The starting design was a 63-residue minibinder of three helices, set against a MarR family winged helix-turn-helix transcriptional regulator from Clostridium.

Target sequence: MKSGLDKNKLPGYLIHQIAHKFRVKYDKKLDNYNITCSQIKAMRCLWDKDGIIQNEILNQVDIKPSSLTKLIGILSEKGLVEKRTDEKDARNNLIFLTSKGREIEKETWGIVLGMEQELTEGFSEDEKNTLISFLIRMLNNLEK

Starting binder sequence: SSFLIVFLILFLSFYPEFKSRSHKKKREEAEKEFKELLEKYQSGSGDAEDIGRKFFRFFLFFF

Here is the predicted structure of the unmutated complex.
Amino acid sequence: MKSGLDKNKLPGYLIHQIAHKFRVKYDKKLDNYNITCSQIKAMRCLWDKDGIIQNEILNQVDIKPSSLTKLIGILSEKGLVEKRTDEKDARNNLIFLTSKGREIEKETWGIVLGMEQELTEGFSEDEKNTLISFLIRMLNNLEK
Amino acid sequence: SSFLIVFLILFLSFYPEFKSRSHKKKREEAEKEFKELLEKYQSGSGDAEDIGRKFFRFFLFFF
């Protein structure tokens, strides 16, 4: 199922190509909000709970501490988060998501919903359900 | 319904790199979370919007 085969008949290759095109399109749509994927990644830690120290965000993202500090500063300048000195430990900042930041989370989630509608345009509900079942079967096969 | 196909495609596409590049503990926790979300969605239990937003958090883990 490798070398010399028509790549357009290899399900794994097709899945990879669709994921890549989706990523490129998502990044382009995200540009309309003047926010990068890295900035959204940092904000994700605050979507369910804010008022956490920067170290809690650092534990969830895989970047250097200095890079996260710079990123939080950019988000604060954009009005998406607020930094407050922890009254109990002045060496720590508590990071809060602003109402504007929560609106951006909602809008960027909406991008994903819209892209799924584009991806499956013209599909019947039966076709979507069948596709889901096939993708889940492939996932289960990978896990044994 | 309106989001599962994208997340399944993304997870399948990044699965090999996911298994090799993530810190083992963070990877195992994320994989467990994805499976739990999928089970909740398939069973119809829980709020579909809440499940979708948790998949979105997981989506960003890959990027």

All structures were modeled, and each binding outcome is a prediction drawn from them, not a measurement. The binder's largely hydrophobic first helix lay against target Ala19, Phe22, Ile132, Leu135 and Leu139, with its backbone hydrogen-bonded to target Glu116. The second helix passed target Ile136 and Glu143, while the third met aromatic and charged target residues, including Tyr26, Arg44, Trp47 and Trp109. Each variant was compared with its parent, the best design up to that point.

Predicted binding to the target improved under V6T. In the first helix, Val6 had rested against target Phe22 and Glu116. The similarly sized threonine kept the Phe22 contact and the backbone hydrogen bond, and added a side-chain hydrogen bond to Glu116. A hydroxyl probably suited that carboxylate better than a methyl group did. This variant became the parent.

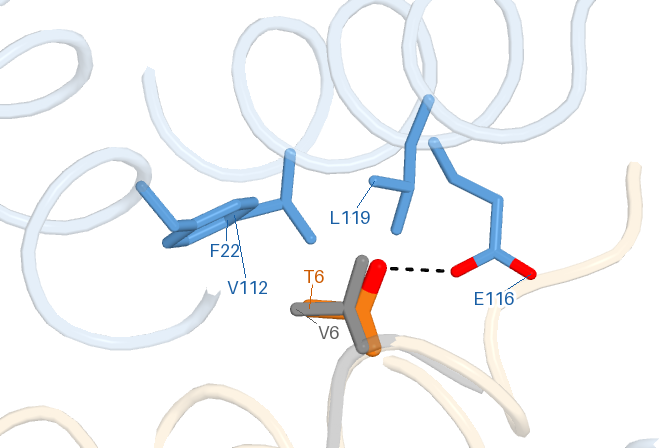
V6T, with the old side chain in gray, the new in orange, and target Phe22, Val112, Glu116 and Leu119 in blue. Throughout, dashed lines are the polar contacts of just the one model drawn; the text follows the consensus of the predictions, so the two can differ.

Calculations indicated that F61R was neutral toward complex formation. Phe61, in the third helix, had only grazed target Lys41 and Gln60. Arginine packed against target Arg44, but the nearness of like charges may have offset that gain. The parent was retained.

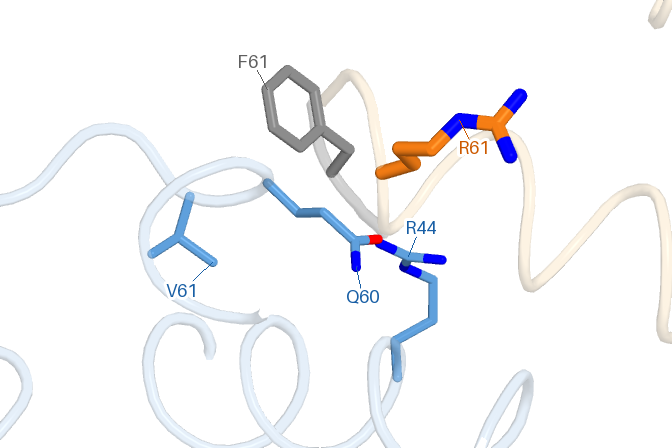
F61R beside target Arg44, Gln60 and Val61.

When L10A, L60M and F61K were made together, predicted binding went down. Alanine lost the first-helix contacts of Leu10 with target Ala19 and Phe22. Methionine still met target Arg44 but gave up Ile40 and Trp47, and Lys61 remained peripheral. Lost hydrophobic packing at position 10, position 60 or both was the likely cause, and the variant was dropped.

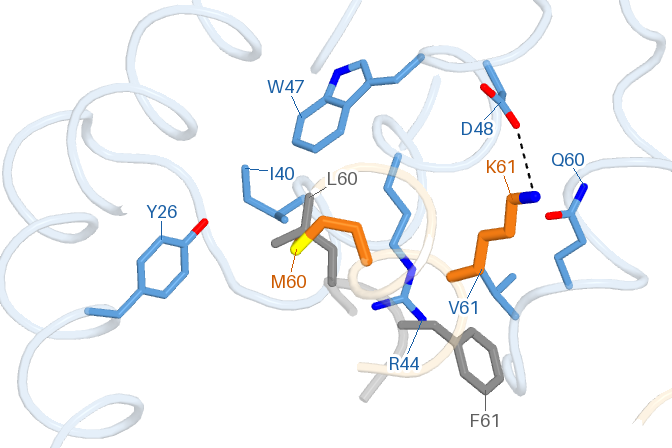
L60M and F61K near target Ile40, Arg44, Trp47 and Gln60.

The combination of F7H, E49D and L60S seemed to hurt modeled binding and was set aside. Phe7 had covered target Trp109 and Val112, whereas histidine merely brushed Val112. The shorter Asp49 lost the hydrogen bond to target Trp109, and Ser60 gave up leucine's packing against target Ile40, Arg44 and Trp47. Any of these losses could have contributed.

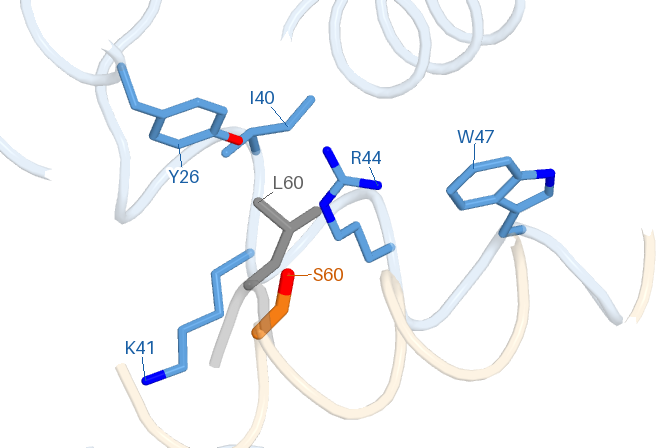
L60S among target Tyr26, Ile40, Lys41, Arg44 and Trp47.

Binding was predicted to improve under L4I, F59W and F61R. Ile4 met target Ile132 as leucine had, and Arg61 again lay against target Arg44. In the third helix, Phe59 had no persistent contact in the parent, whereas the larger tryptophan reached target Phe22, Arg23 and Tyr26, although binder Phe63 stopped packing on the latter two. The broad indole was a plausible source of the gain, but no variant isolated it. All three substitutions were carried forward.

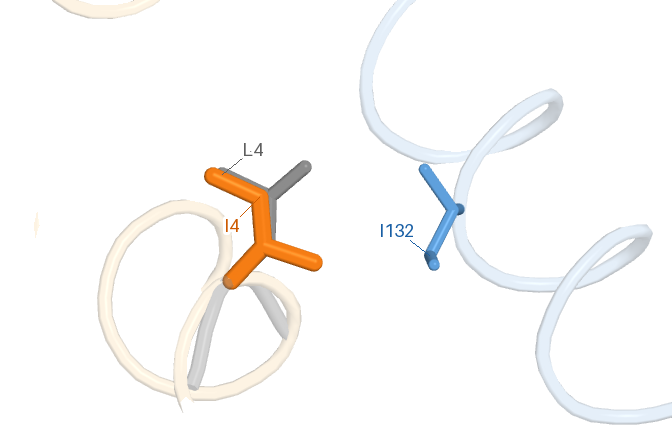
L4I beside target Ile132.

Calculations indicated that T6F with G52V strongly disfavored complex formation, and neither was kept. Phe6 added packing against target Val112 and Met115 but forfeited the side-chain hydrogen bond to Glu116. Val52, in the third helix, pressed on target Trp109, which glycine had scarcely touched, and binder Phe3 and Phe7 lost their contacts with that ring. The added bulk may have crowded a closely fitted region.

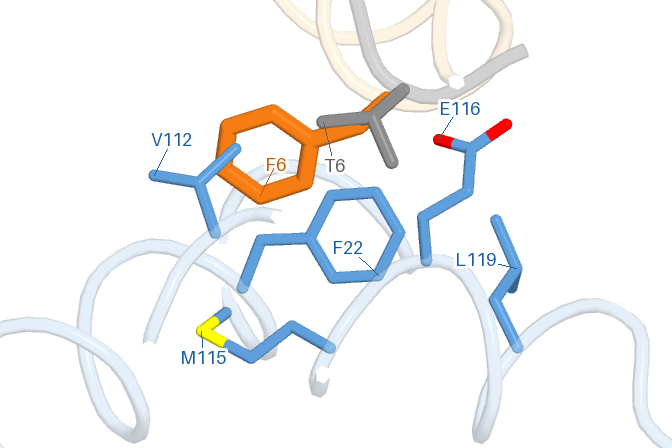
T6F among target Phe22, Val112, Met115, Glu116 and Leu119.

With I5P, T6V and S13A, expected binding went down. Proline, which has no amide hydrogen, lost the backbone bond from Ile5 to target Glu116, as well as packing on target Lys128 and Leu131. Val6 removed the hydroxyl bond to the same glutamate, while Ala13 kept target Ile15 and added His16. Poorer hydrogen bonding around Glu116 was a reasonable explanation, and the parent stood.

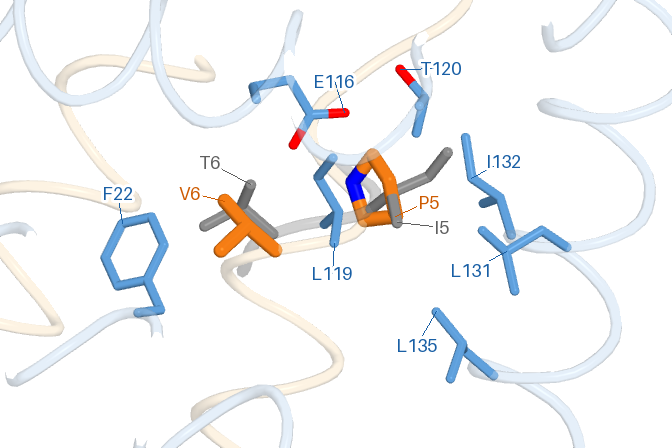
I5P and T6V near target Phe22, Glu116, Leu131 and Ile132.

K35R seemed not to matter for predicted binding. Lys35, in the second helix, had no steady partner in the parent, while arginine formed a hydrogen bond with target Asn140 and a salt bridge with target Glu143. Such polar pairs compete with water, which may explain why they brought no clear benefit. The substitution was not adopted.

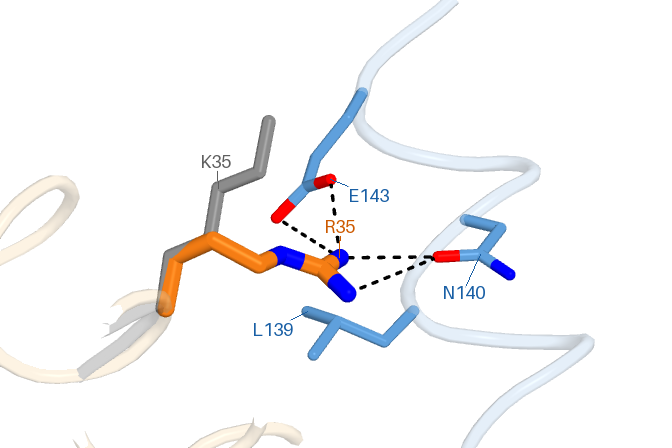
K35R beside target Leu139, Asn140 and Glu143.

Computed binding was preserved under F56Y and R61K. In the third helix, Tyr56 retained phenylalanine's packing against target Tyr26, Trp47, Thr108, Trp109 and Val112, and added hydrogen bonds to Tyr26 and Thr108. Lys61 still touched target Arg44, without the close approach of like charges. Despite these apparently favorable changes, the variant did not replace the parent.

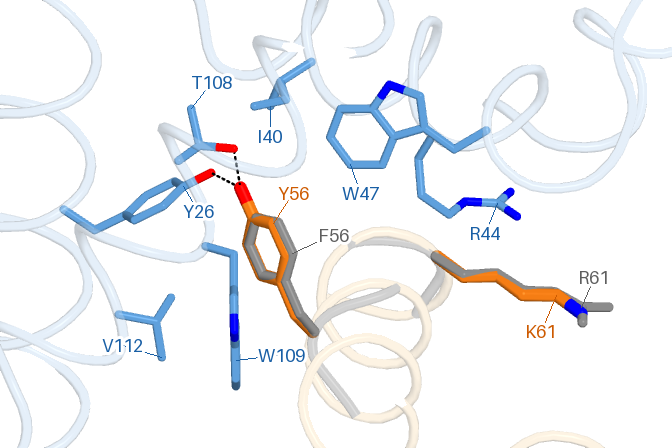
F56Y and R61K near target Tyr26, Arg44, Trp47 and Thr108.

Calculations indicated that F56Y alone was also neutral toward complex formation. Tyr56 made the same hydrogen bonds to target Tyr26 and Thr108, while binder Glu49 lost its bond to target Trp109. The new bonds may only have repaid the cost of removing the hydroxyl from water. The parent was unchanged.

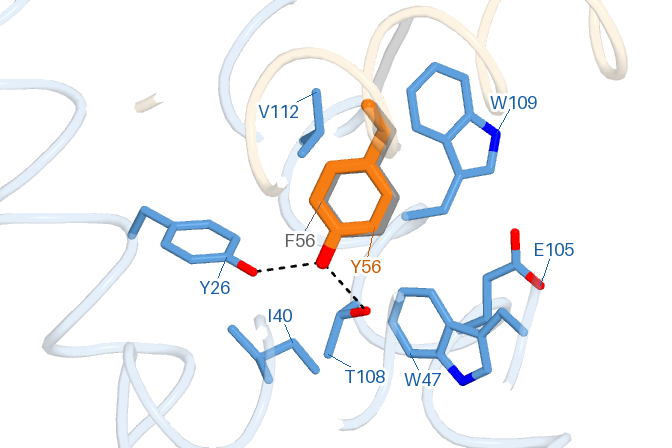
F56Y among target Tyr26, Trp47, Thr108, Trp109 and Val112.

When F11H, Y15Q and L60H were introduced, predicted binding fell. In the first helix, His11 kept little of phenylalanine's contact with target Leu139, and Gln15 lost tyrosine's contact with target Leu142. His60 gained packing and a hydrogen bond at target Tyr26 but relinquished Trp47. More polar side chains apparently served these nonpolar surfaces less well, though their separate effects were unresolved. None was kept.

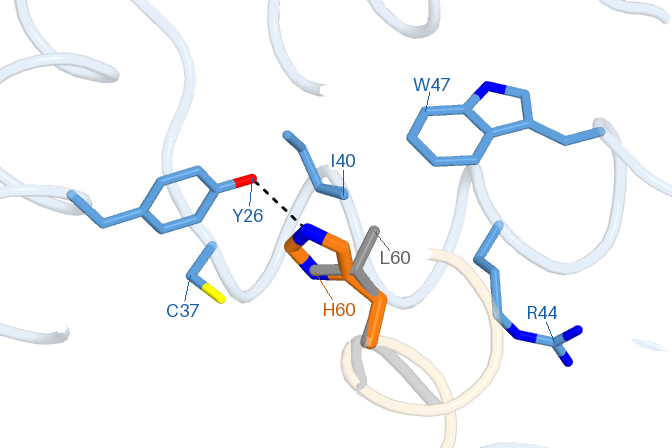
L60H among target Tyr26, Cys37, Ile40, Arg44 and Trp47.

H23S together with F56Y seemed to help modeled binding, and this variant became the parent. Neither histidine nor serine at loop position 23 held a steady target contact, and Tyr56 repeated its earlier interactions. Elsewhere, binder Ser13 gained a hydrogen bond to target His16 and binder Phe14 reached target Ala19, while binder Tyr15 left target Leu142. Because F56Y alone had been neutral, the gain pointed to H23S or to the pairing, but the contacts did not clearly explain it.

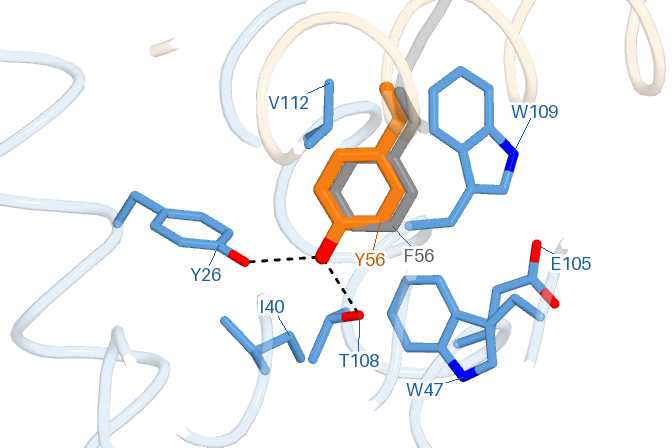
F56Y with target Tyr26, Ile40, Trp47, Thr108 and Trp109.

Predicted binding was impaired under T6G and G52K. Gly6 kept the backbone bond to target Glu116 but lost the side-chain bond and the packing on target Phe22, a contact that binder Trp59 also lost. Lys52 lay against target Trp109. Either the emptied site at position 6 or the bulk at position 52 could have been responsible, and the variant was discarded.

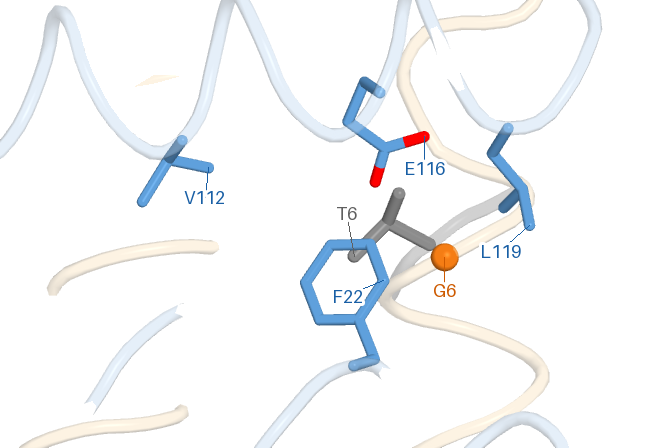
T6G near target Phe22, Val112, Glu116 and Leu119.

By calculation, E49K with R57Q was neutral toward complex formation. Glu49 had only skimmed target Trp109 in this parent, and lysine found no lasting partner. Gln57 kept arginine's packing on target Arg44 and Trp47, but a hydrogen bond to Asp48 replaced the salt bridges to Asp48 and Glu105 and the bond to the Trp47 backbone. Those charge pairs thus appeared dispensable. The parent was retained.

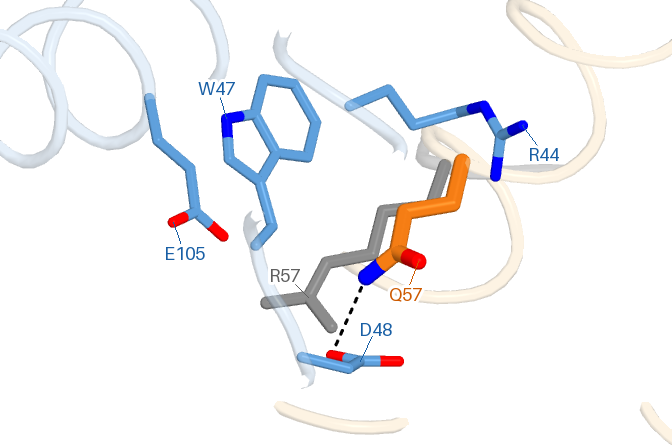
R57Q beside target Arg44, Trp47, Asp48 and Glu105.

With R53V, expected binding stayed about level, and the substitution was not taken up. Arg53, in the third helix, had lain along target Lys106 and Trp109, and valine kept only the tryptophan contact. A small nonpolar side chain apparently sufficed there.

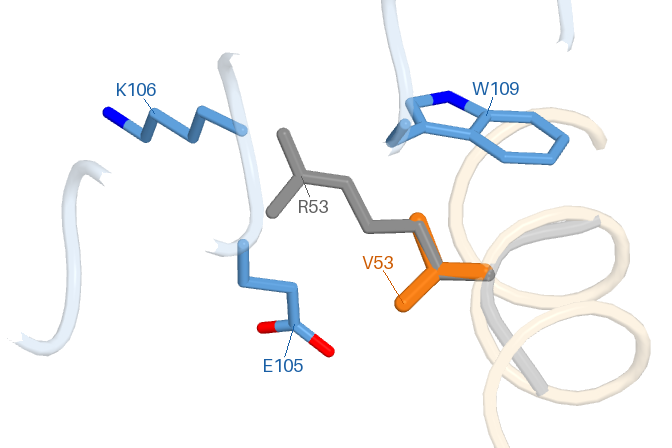
R53V beside target Glu105, Lys106 and Trp109.

L10V seemed to hurt predicted binding and was not kept. Leu10 had packed against target Ala19 and Phe22, which the shorter valine hardly reached. Binder Trp59 also lost target Arg23, while binder Phe63 gained Arg23 and Tyr26. In keeping with the earlier variant containing L10A, this suggested that the site needed leucine's length, although valine's lower helix propensity may also have counted.

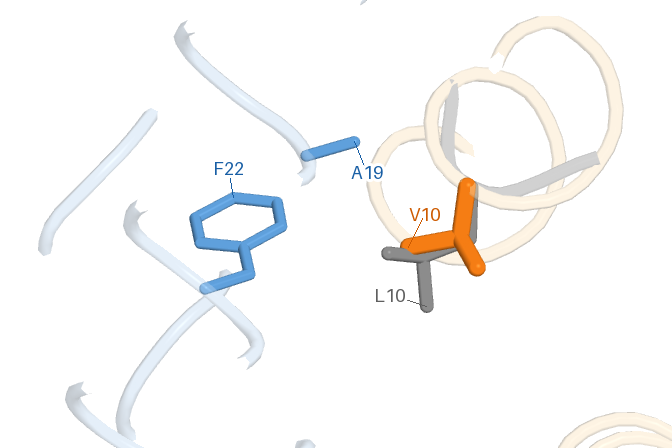
L10V beside target Ala19 and Phe22.

The best design overall carried L4I, V6T, H23S, F56Y, F59W and F61R. It was predicted to bind far better than the starting design, and its interface was modeled with confidence.

Final binder sequence: SSFIITFLILFLSFYPEFKSRSSKKKREEAEKEFKELLEKYQSGSGDAEDIGRKFYRFWLRFF

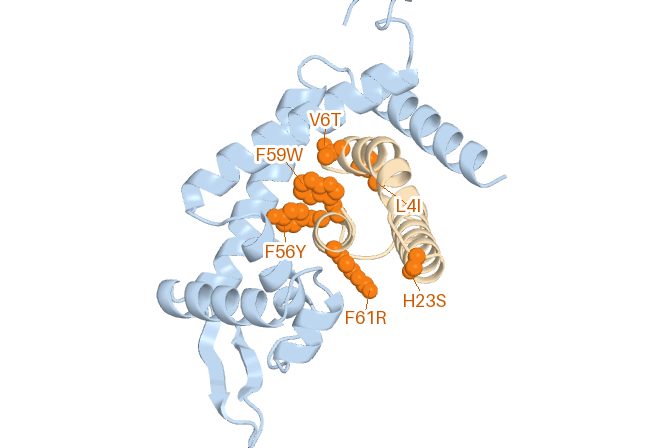
The final complex, with the target in pale blue, the binder in pale orange, and the side chains that differ from the start as orange spheres.

Against this target, the predictions favored a hydrophobic interface carried by the binder's first and third helices, with well-placed hydrogen bond donors for target Glu116. The clearest preferences were threonine at binder position 6, bonding to that glutamate, and leucine at position 10, reaching target Ala19 and Phe22. Combined substitutions gave less direct support for a free backbone amide at position 5, phenylalanines at 7 and 11, glycine at 52, tryptophan at 59 and leucine at 60. Either phenylalanine or tyrosine served at position 56. Binder Leu8, Ile9 and Leu12 packed around target Leu135 but were never varied.

The predictions disfavored variants that shortened the main hydrophobic side chains or made them polar, placed proline at position 5, or replaced Thr6 while enlarging Gly52. Changes to the binder's charged contacts at positions 35, 53, 57 and 61 made little difference, so close nonpolar fit appeared to count for more in modeled binding than additional salt bridges.